Designing a minibinder for a bifunctional (p)ppGpp synthetase/hydrolase

A tyrosine stood out on one helix of the target, with a phenylalanine a turn away and two acidic residues close by. That target was the bifunctional (p)ppGpp synthetase/guanosine-3',5'-bis(diphosphate) 3'-pyrophosphohydrolase from the TACK group, or possibly one domain of it.

Target sequence: MELVKNAELFAKAKHSGQYRKDSNAPYSKHLDDVVNRLKSLGVIDQEILSAGWLHDIIEETDTNFDDLYEQFGNRIAVIVSSLSKNKTLPRKKREKEYSIQLREASFDAKLIKLCDISANLSDLKNYETSKSKKIRQAKQKRHYLTIIKTDLTNSNYPKIATLLETINQILKRYGLKSVSLQPELR

Starting minibinder, 92 residues long: MGKEGREKMEELIKEFQKDFKAIMKSYIKQAKKKGGVNRRIFLAHMQIFAELDREFKKELEEAGGDIEKMKKFLPKYAEKAYEAYLEALKKQ

Here is the predicted structure of the unmutated complex.
Amino acid sequence: MELVKNAELFAKAKHSGQYRKDSNAPYSKHLDDVVNRLKSLGVIDQEILSAGWLHDIIEETDTNFDDLYEQFGNRIAVIVSSLSKNKTLPRKKREKEYSIQLREASFDAKLIKLCDISANLSDLKNYETSKSKKIRQAKQKRHYLTIIKTDLTNSNYPKIATLLETINQILKRYGLKSVSLQPELR
Amino acid sequence: MGKEGREKMEELIKEFQKDFKAIMKSYIKQAKKKGGVNRRIFLAHMQIFAELDREFKKELEEAGGDIEKMKKFLPKYAEKAYEAYLEALKKQ
Repeated sequence: MELVKNAELFAKAKHSGQYRKDSNAPYSKHLDDVVNRLKSLGVIDQEILSAGWLHDIIEETDTNFDDLYEQFGNRIAVIVSSLSKNKTLPRKKREKEYSIQLREASFDAKLIKLCDISANLSDLKNYETSKSKKIRQAKQKRHYLTIIKTDLTNSNYPKIATLLETINQILKRYGLKSVSLQPELR
Repeated sequence: MGKEGREKMEELIKEFQKDFKAIMKSYIKQAKKKGGVNRRIFLAHMQIFAELDREFKKELEEAGGDIEKMKKFLPKYAEKAYEAYLEALKKQ
């Protein structure tokens, strides 16, 4: 069985019966949206696509690093772990440590995070929650985007710029500043 | 490549994979102990190990079954894996 297909089936089994917090959509729809965004950017790397299917599995199920390492190998396990918050920490400390973790993550993990940010922002209009909560969620996603942006060059994936334009249109709708990939001063 | 050449290459690949797998399992086990490796340090070292594995696979693919190229390359990667493991233990 193909590696990506194994990851899809494993993720669907582990997320079975789970729904997105503020919507009626099954969790697997979000995973599919993220993987489709990766494919649309031109990603063909089987391990990156597999990690896209698995990217929330540590955070939302009882699956741990060892399970992923044994099932999918080191690279996938590391990428997924880099995208997972440490839920043993209080929320404020958890978010602070996650920001550092994302900054130190691989390009591959940051590419998946970009697609995750895009998918989550695109879904905000469908959330059954207050506008103030949607703004808070958009602010959080913008924060993560500012962290990962330094590695999002267009040398291998020129369509990243187009995806950022879509993200920035959504950020503007929630009253937030756009995020630019402009080079930092030397 | 004859039968003997292919068998020797397959054996070298198996030896490296066994050693690397043992190093990885030992590090994971040490990181899980109480007072083990900090989460950030663990992820950073596992990323180094992931990159070494990708370089190995790339070199293996580029060698195209050339056993003399493999003999030269494999000990270098085994040494790199060992050094990364020793460095990871040092930061415990």

However reasonable they may look, all the structures and binding effects here were computed, and none was measured.

At the start, the binder's first helix lay against that tyrosine, target Y69, and its neighbours F65 and D66. The second helix ran past target R75, V78, S81, Q101 and E104. Each step made one or two swaps in the working design, meaning the best binder so far.

Step 1. We began on the second helix with Q47→I/R54→L. Binder Q47 had rested against target V78, while R54 had formed a salt bridge with target D108, close to the like charge of target R75. Relative to the starting design, the pair seemed to strongly disfavor complex formation in the prediction. No reliable binding arrangement emerged, so there were no new contacts to explain the result, and neither swap could be blamed alone. We kept the starting design.

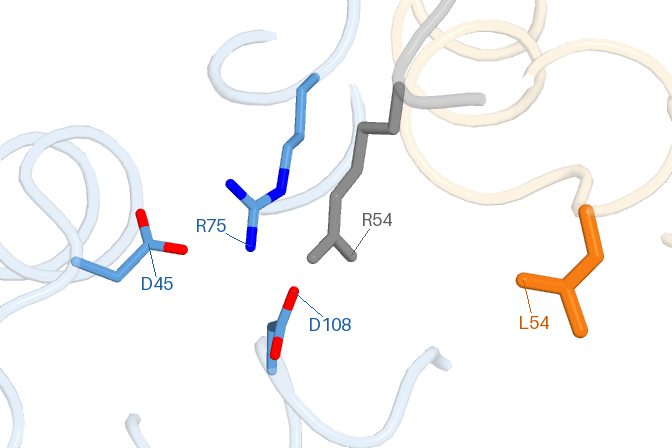
R54→L, with the variant laid onto the earlier design's pose, showing the old side chain in gray, the new one in orange and target D45, R75 and D108 in blue. In every panel, a dashed line is a polar contact in that particular model; the text counts only contacts that most of the models share.

Step 2. N38→D/F73→L changed a loop residue and a third-helix residue, neither in steady contact with the target. As a result, predicted affinity increased, and this became the working design. The new side chains also made no lasting contact, but binder K21 now met target Y69 and E70, and binder R39 gained a salt bridge to target E97. Binder I28 left target Y69, and binder K32 lost its salt bridge to target D66. The benefit was presumably indirect.

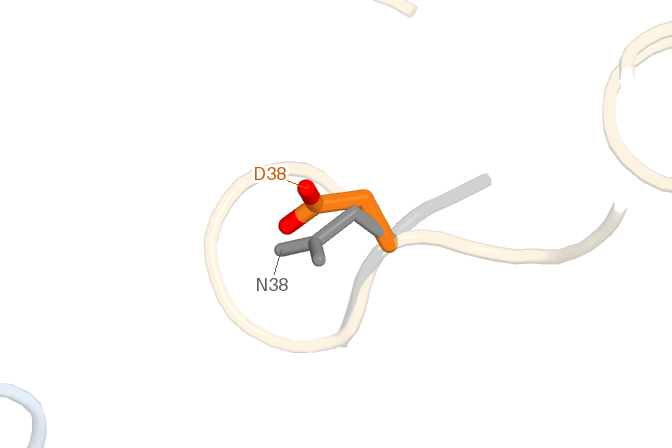
N38→D on the binder, with no target residue near enough to be drawn.

Step 3. Next came K21→L/R39→K. K21 had leaned on target Y69 and paired with E70. R39 had hydrogen-bonded to target Q101 and the backbone of S81 and S84, lain against N86 and paired with E97. Under these swaps, modelled affinity moved sharply downward, and we dropped them. The variant could not be placed with confidence. Lysine kept the charge at 39 but lacked arginine's fan of hydrogen-bond donors, a plausible cause, though the lost charge at 21 may also have counted.

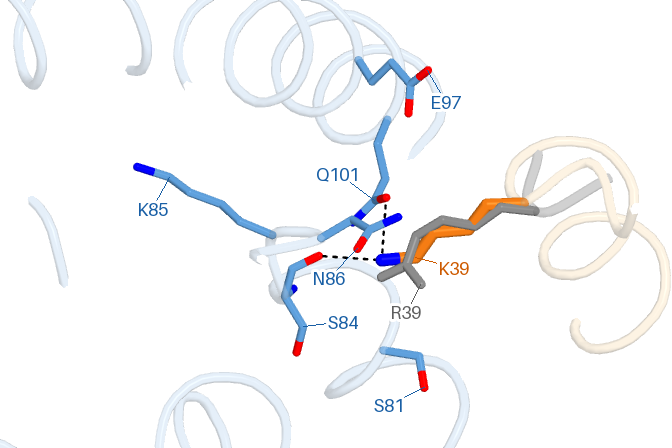
R39→K among target S81, S84, K85, N86, E97 and Q101.

Step 4. F49→Y/A50→W altered two neighbours on the second helix. F49 had only grazed target N74, and A50 had sat against target R75. The computed affinity of this variant, set against the working design, came out far behind, and it was discarded. There was no trustworthy complex to inspect. Tryptophan may have been too large for the space alanine occupied, although the added hydroxyl at 49 could not be ruled out.

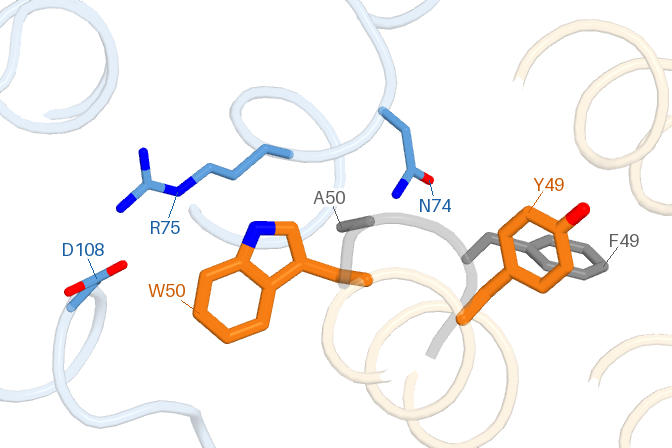
F49→Y/A50→W near target N74, R75 and D108.

Step 5. Q17→Y/Q47→M replaced two glutamines. Q17, on the first helix, had brushed target Y69, and Q47 had made glancing contact with target V78, E104, A105 and S106. With these swaps, the binder's predicted hold on the target loosened greatly, and the working design stayed. No dependable pose was found, and such light contacts did not explain so large a loss. As in step 1, however, a hydrophobic side chain had replaced the amide at 47.

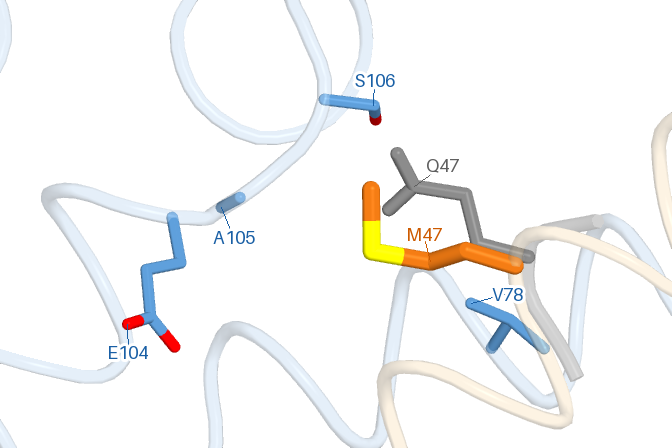
Q47→M beside target V78, E104, A105 and S106.

Step 6. R39→Y/F42→Y put two tyrosines on the second helix. R39 had held its polar network around target S84, E97 and Q101, and F42 had nestled against target F65. Relative to the working design, the pair made the modelled interaction much weaker and was set aside. The binder found no convincing position. Tyrosine could not supply the salt bridge at 39, and its hydroxyl may have fitted poorly at 42.

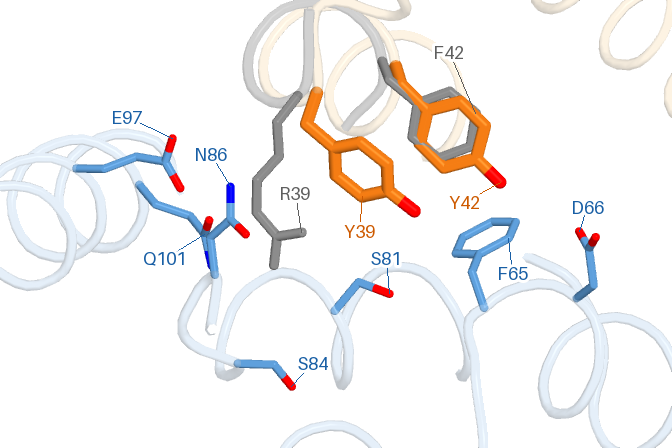
R39→Y/F42→Y laid onto the earlier design's pose, with target F65, D66, S84, E97 and Q101 among the residues drawn.

Step 7. K21→A/R39→K revisited the lysine that had touched target Y69 and E70 and the arginine that had reached target E97 and the S84 loop. Against the working design, the swaps seemed to heavily disfavor the predicted complex, and we did not keep them. Again the pose was uncertain. The result echoed step 3, but both variants also removed K21, so neither isolated the cost of lysine at 39.

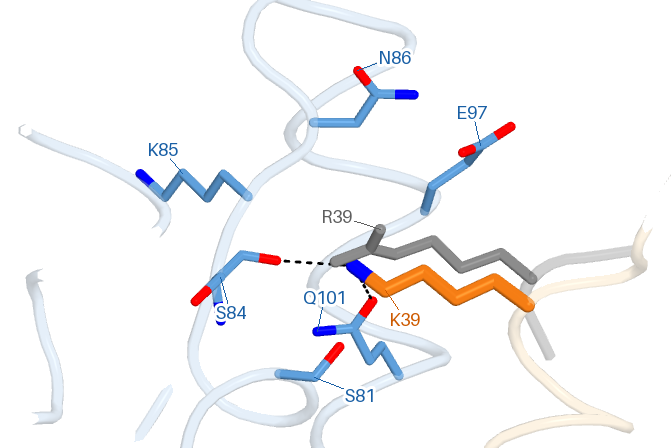
R39→K facing target S81, S84, K85, N86, E97 and Q101.

Step 8. M24→Y was a single swap on the first helix, where methionine had rested on target Y69. As a result, expected affinity increased, and the tyrosine was carried forward. Y24 lay against both target F65 and Y69 and hydrogen-bonded to D66, while binder Q17 gained a backbone hydrogen bond with target Y69. Tyrosine probably suited this patch because it offered a ring to the aromatic pair and a hydroxyl to the acid beside them.

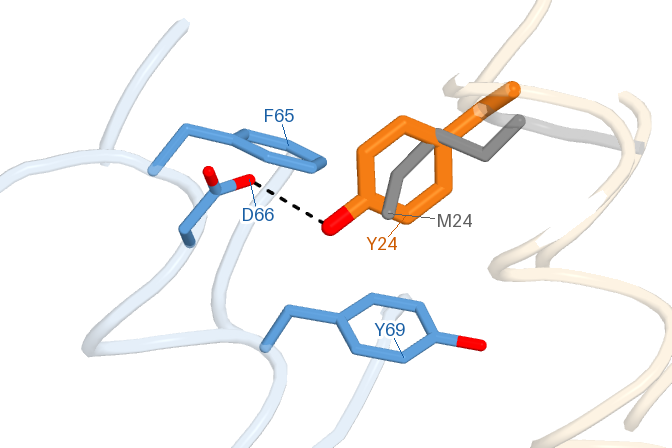
M24→Y with target F65, D66 and Y69.

Step 9. A44→L/R54→L placed two leucines on the second helix. A44 had had no stable partner, and R54 had sat near the positive charge of target R75. Under this pair, computed affinity moved upward, and both swaps joined the working design. L44 now touched target E104, and L54 lay along target R75. Binder F20 settled against target Y69 and N74, although binder Q17, Y24 and K25 each gave up a contact. Added packing and relief of charge repulsion were both plausible reasons. Since L54 was acceptable here, suspicion for step 1 shifted toward Q47→I.

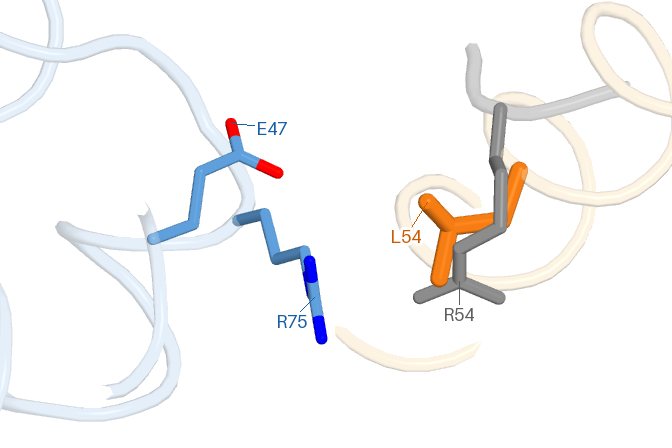
R54→L near target E47 and R75.

Step 10. We then tried K21→T/R39→N. By now K21 only skimmed target Y69 and E70, while R39 still engaged target S84, N86, E97 and Q101. The variant's predicted affinity came out far behind that of the working design, which we retained. T21 made a hydrogen bond to target Y69, but N39 scarcely reached target Q101, and binder Q47 lost its packing against target S106. Short, neutral asparagine apparently could not span the site that arginine had filled.

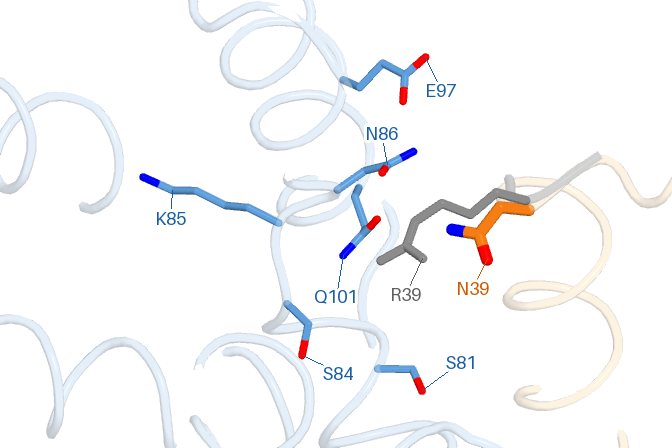
R39→N with target S81, S84, K85, N86, E97 and Q101.

Step 11. Y24→Q/R39→M changed both contact helices. Y24 had engaged target F65 and D66, and R39 had kept the same polar network. With these swaps, the modelled hold on the target loosened greatly, and both were dropped. Neither new residue found a steady partner, although binder Q47 gained contact with target V78. Methionine had length without charge or hydrogen-bond donors, and glutamine lacked the ring, so both probably contributed.

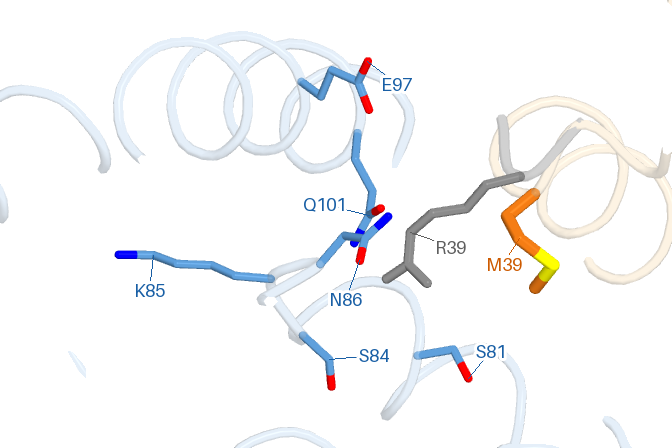
R39→M among target S81, S84, K85, N86, E97 and Q101.

Step 12. F20→W/L54→T enlarged a first-helix residue that had touched target Y69 and N74 and shortened the leucine lying along target R75. Relative to the working design, this made the predicted interaction weaker, so it went no further. W20 kept target Y69 but lost N74, which binder F49 picked up, and T54 hardly reached target R75. Excess bulk at 20, thinner packing at 54, or both could have been responsible.

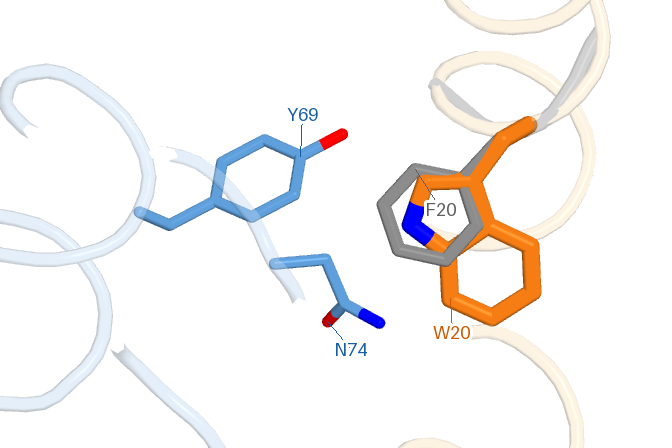
F20→W beside target Y69 and N74.

Step 13. F20→L, on its own, replaced the same ring that had lain against target Y69 and N74. Compared with the working design, it seemed to favor complex formation in the prediction, and we adopted it. L20 made only faint contact with target Y69, but binder Y24 regained its packing on that ring. A smaller residue at 20 may have let the two tyrosines settle together, a reading that also fitted the tryptophan result.

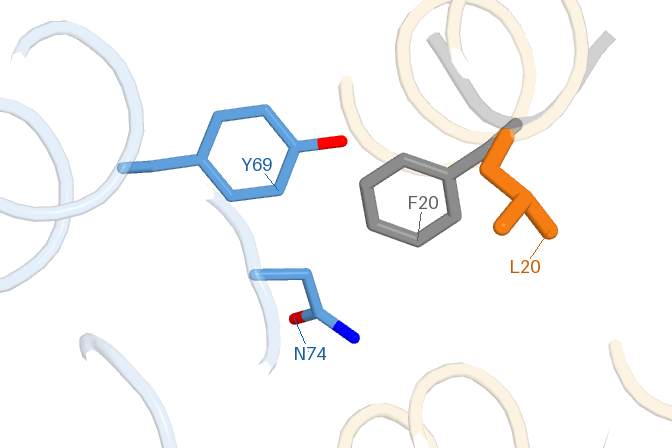
F20→L near target Y69 and N74.

Step 14. K21→R/F49→Q followed. K21 had once more been resting on target Y69 and pairing with E70, while F49 had just brushed target N74. As a result of the swaps, computed affinity increased, and both were carried forward. R21 kept the lysine's contacts and added a backbone hydrogen bond with target Y69. Q49 remained marginal, and binder M46 gained packing against target Y69 and N74. Arginine's extra bond was an attractive explanation, but removing the ring at 49 might also have helped.

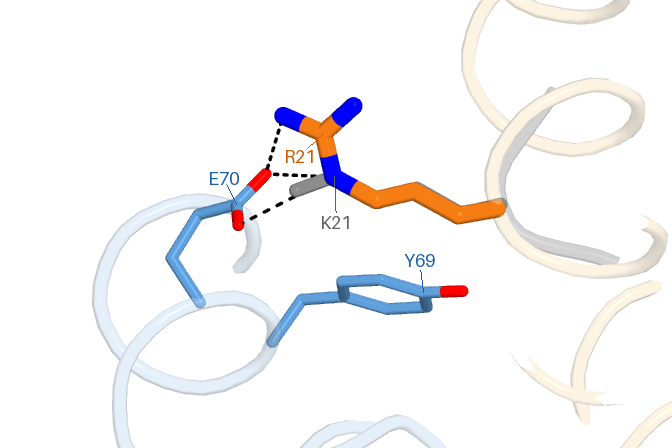
K21→R with target Y69 and E70.

Step 15. F42→Y added one hydroxyl to the ring that had nestled against target F65. Under this swap, expected affinity moved steeply downward, and phenylalanine stayed. No credible pose remained. The hydroxyl probably crowded a snug contact or was buried without a partner. This swap alone might therefore have sufficed to cause the loss in step 6.

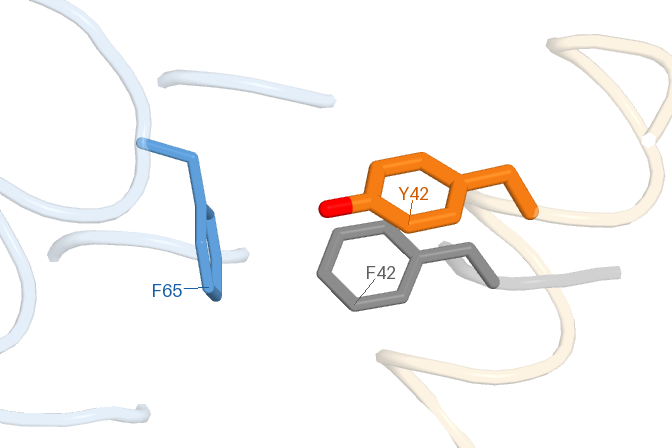
F42→Y beside target F65.

Step 16. Q49→S shortened a side chain that had only grazed target N74. Its predicted affinity, set against the working design, came out about even, and we kept glutamine. Serine touched target N74 just as lightly, and binder M46 lost its packing there at no evident cost. Position 49 appeared to lie at the rim, where either polar residue would serve.

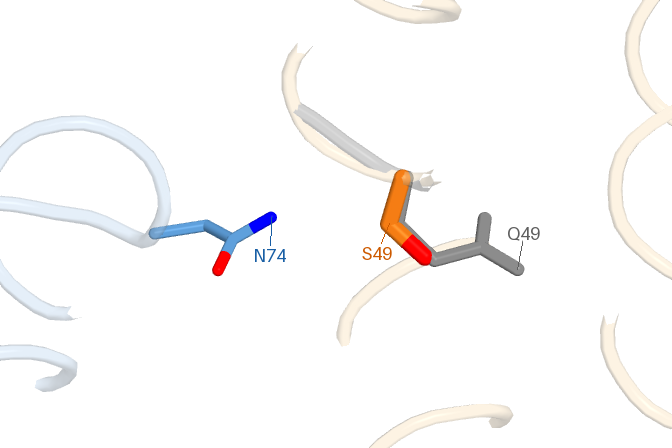
Q49→S near target N74.

Step 17. Q47→M was now tested alone. In this design, Q47 had hydrogen-bonded to the backbone of target E104 and lain against A105 and S106. With methionine, the binder's predicted hold loosened greatly, and the swap was rejected. The complex could not be modelled with confidence. Methionine was similar in size but could not donate that hydrogen bond, suggesting that the amide mattered, in line with steps 1 and 5.

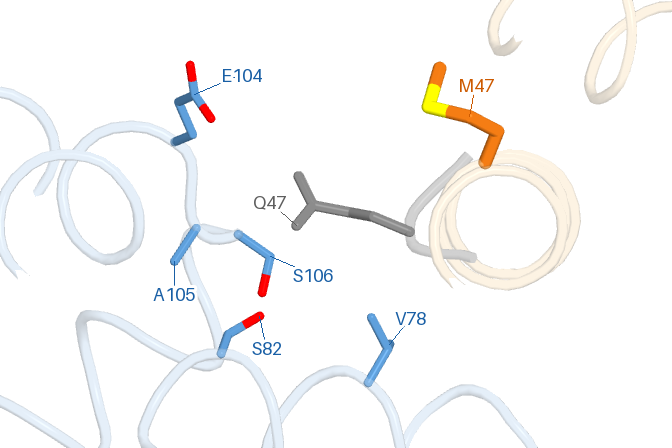
Q47→M laid onto the earlier design's pose, with target V78, S82, E104, A105 and S106.

The best design overall was the one from step 14, carrying F20→L/K21→R/M24→Y/N38→D/A44→L/F49→Q/R54→L/F73→L. Its predicted binding was far better than that of the start, and its interface was modelled with confidence.

Final sequence: MGKEGREKMEELIKEFQKDLRAIYKSYIKQAKKKGGVDRRIFLLHMQIQAELDLEFKKELEEAGGDIEKMKKLLPKYAEKAYEAYLEALKKQ

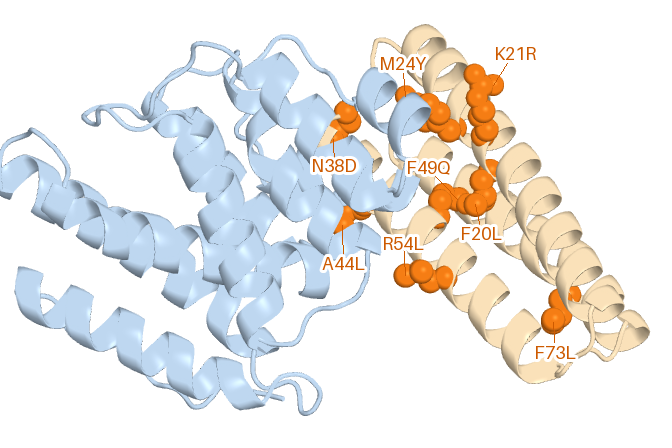
The whole final complex, with the target in pale blue, the binder in pale orange and the side chains that differ from the start as orange spheres.

So what did this target want from a binder? On the first helix, the predictions favored tyrosine at 24, to meet target F65, Y69 and D66, and a modest leucine at 20. Positive side chains at 21 and 25 faced target D66 and E70.

On the second helix, they favored phenylalanine at 42 against target F65 and glutamine at 47 to bond with the backbone of target E104. They also pointed to arginine at 39, tying together target S84, E97 and Q101: every variant without it fared far worse, though each carried a second swap. Binder R40 paired with target E104, while binder L43, L44, M46, A50 and L54 supplied nonpolar packing, the last two against target R75.

The predictions argued most clearly against a hydroxyl at 42 and a hydrophobic replacement at 47. More tentatively, because the evidence came from paired swaps, they argued against tryptophan at 20 or 50, and against a positive or short polar side chain at 54.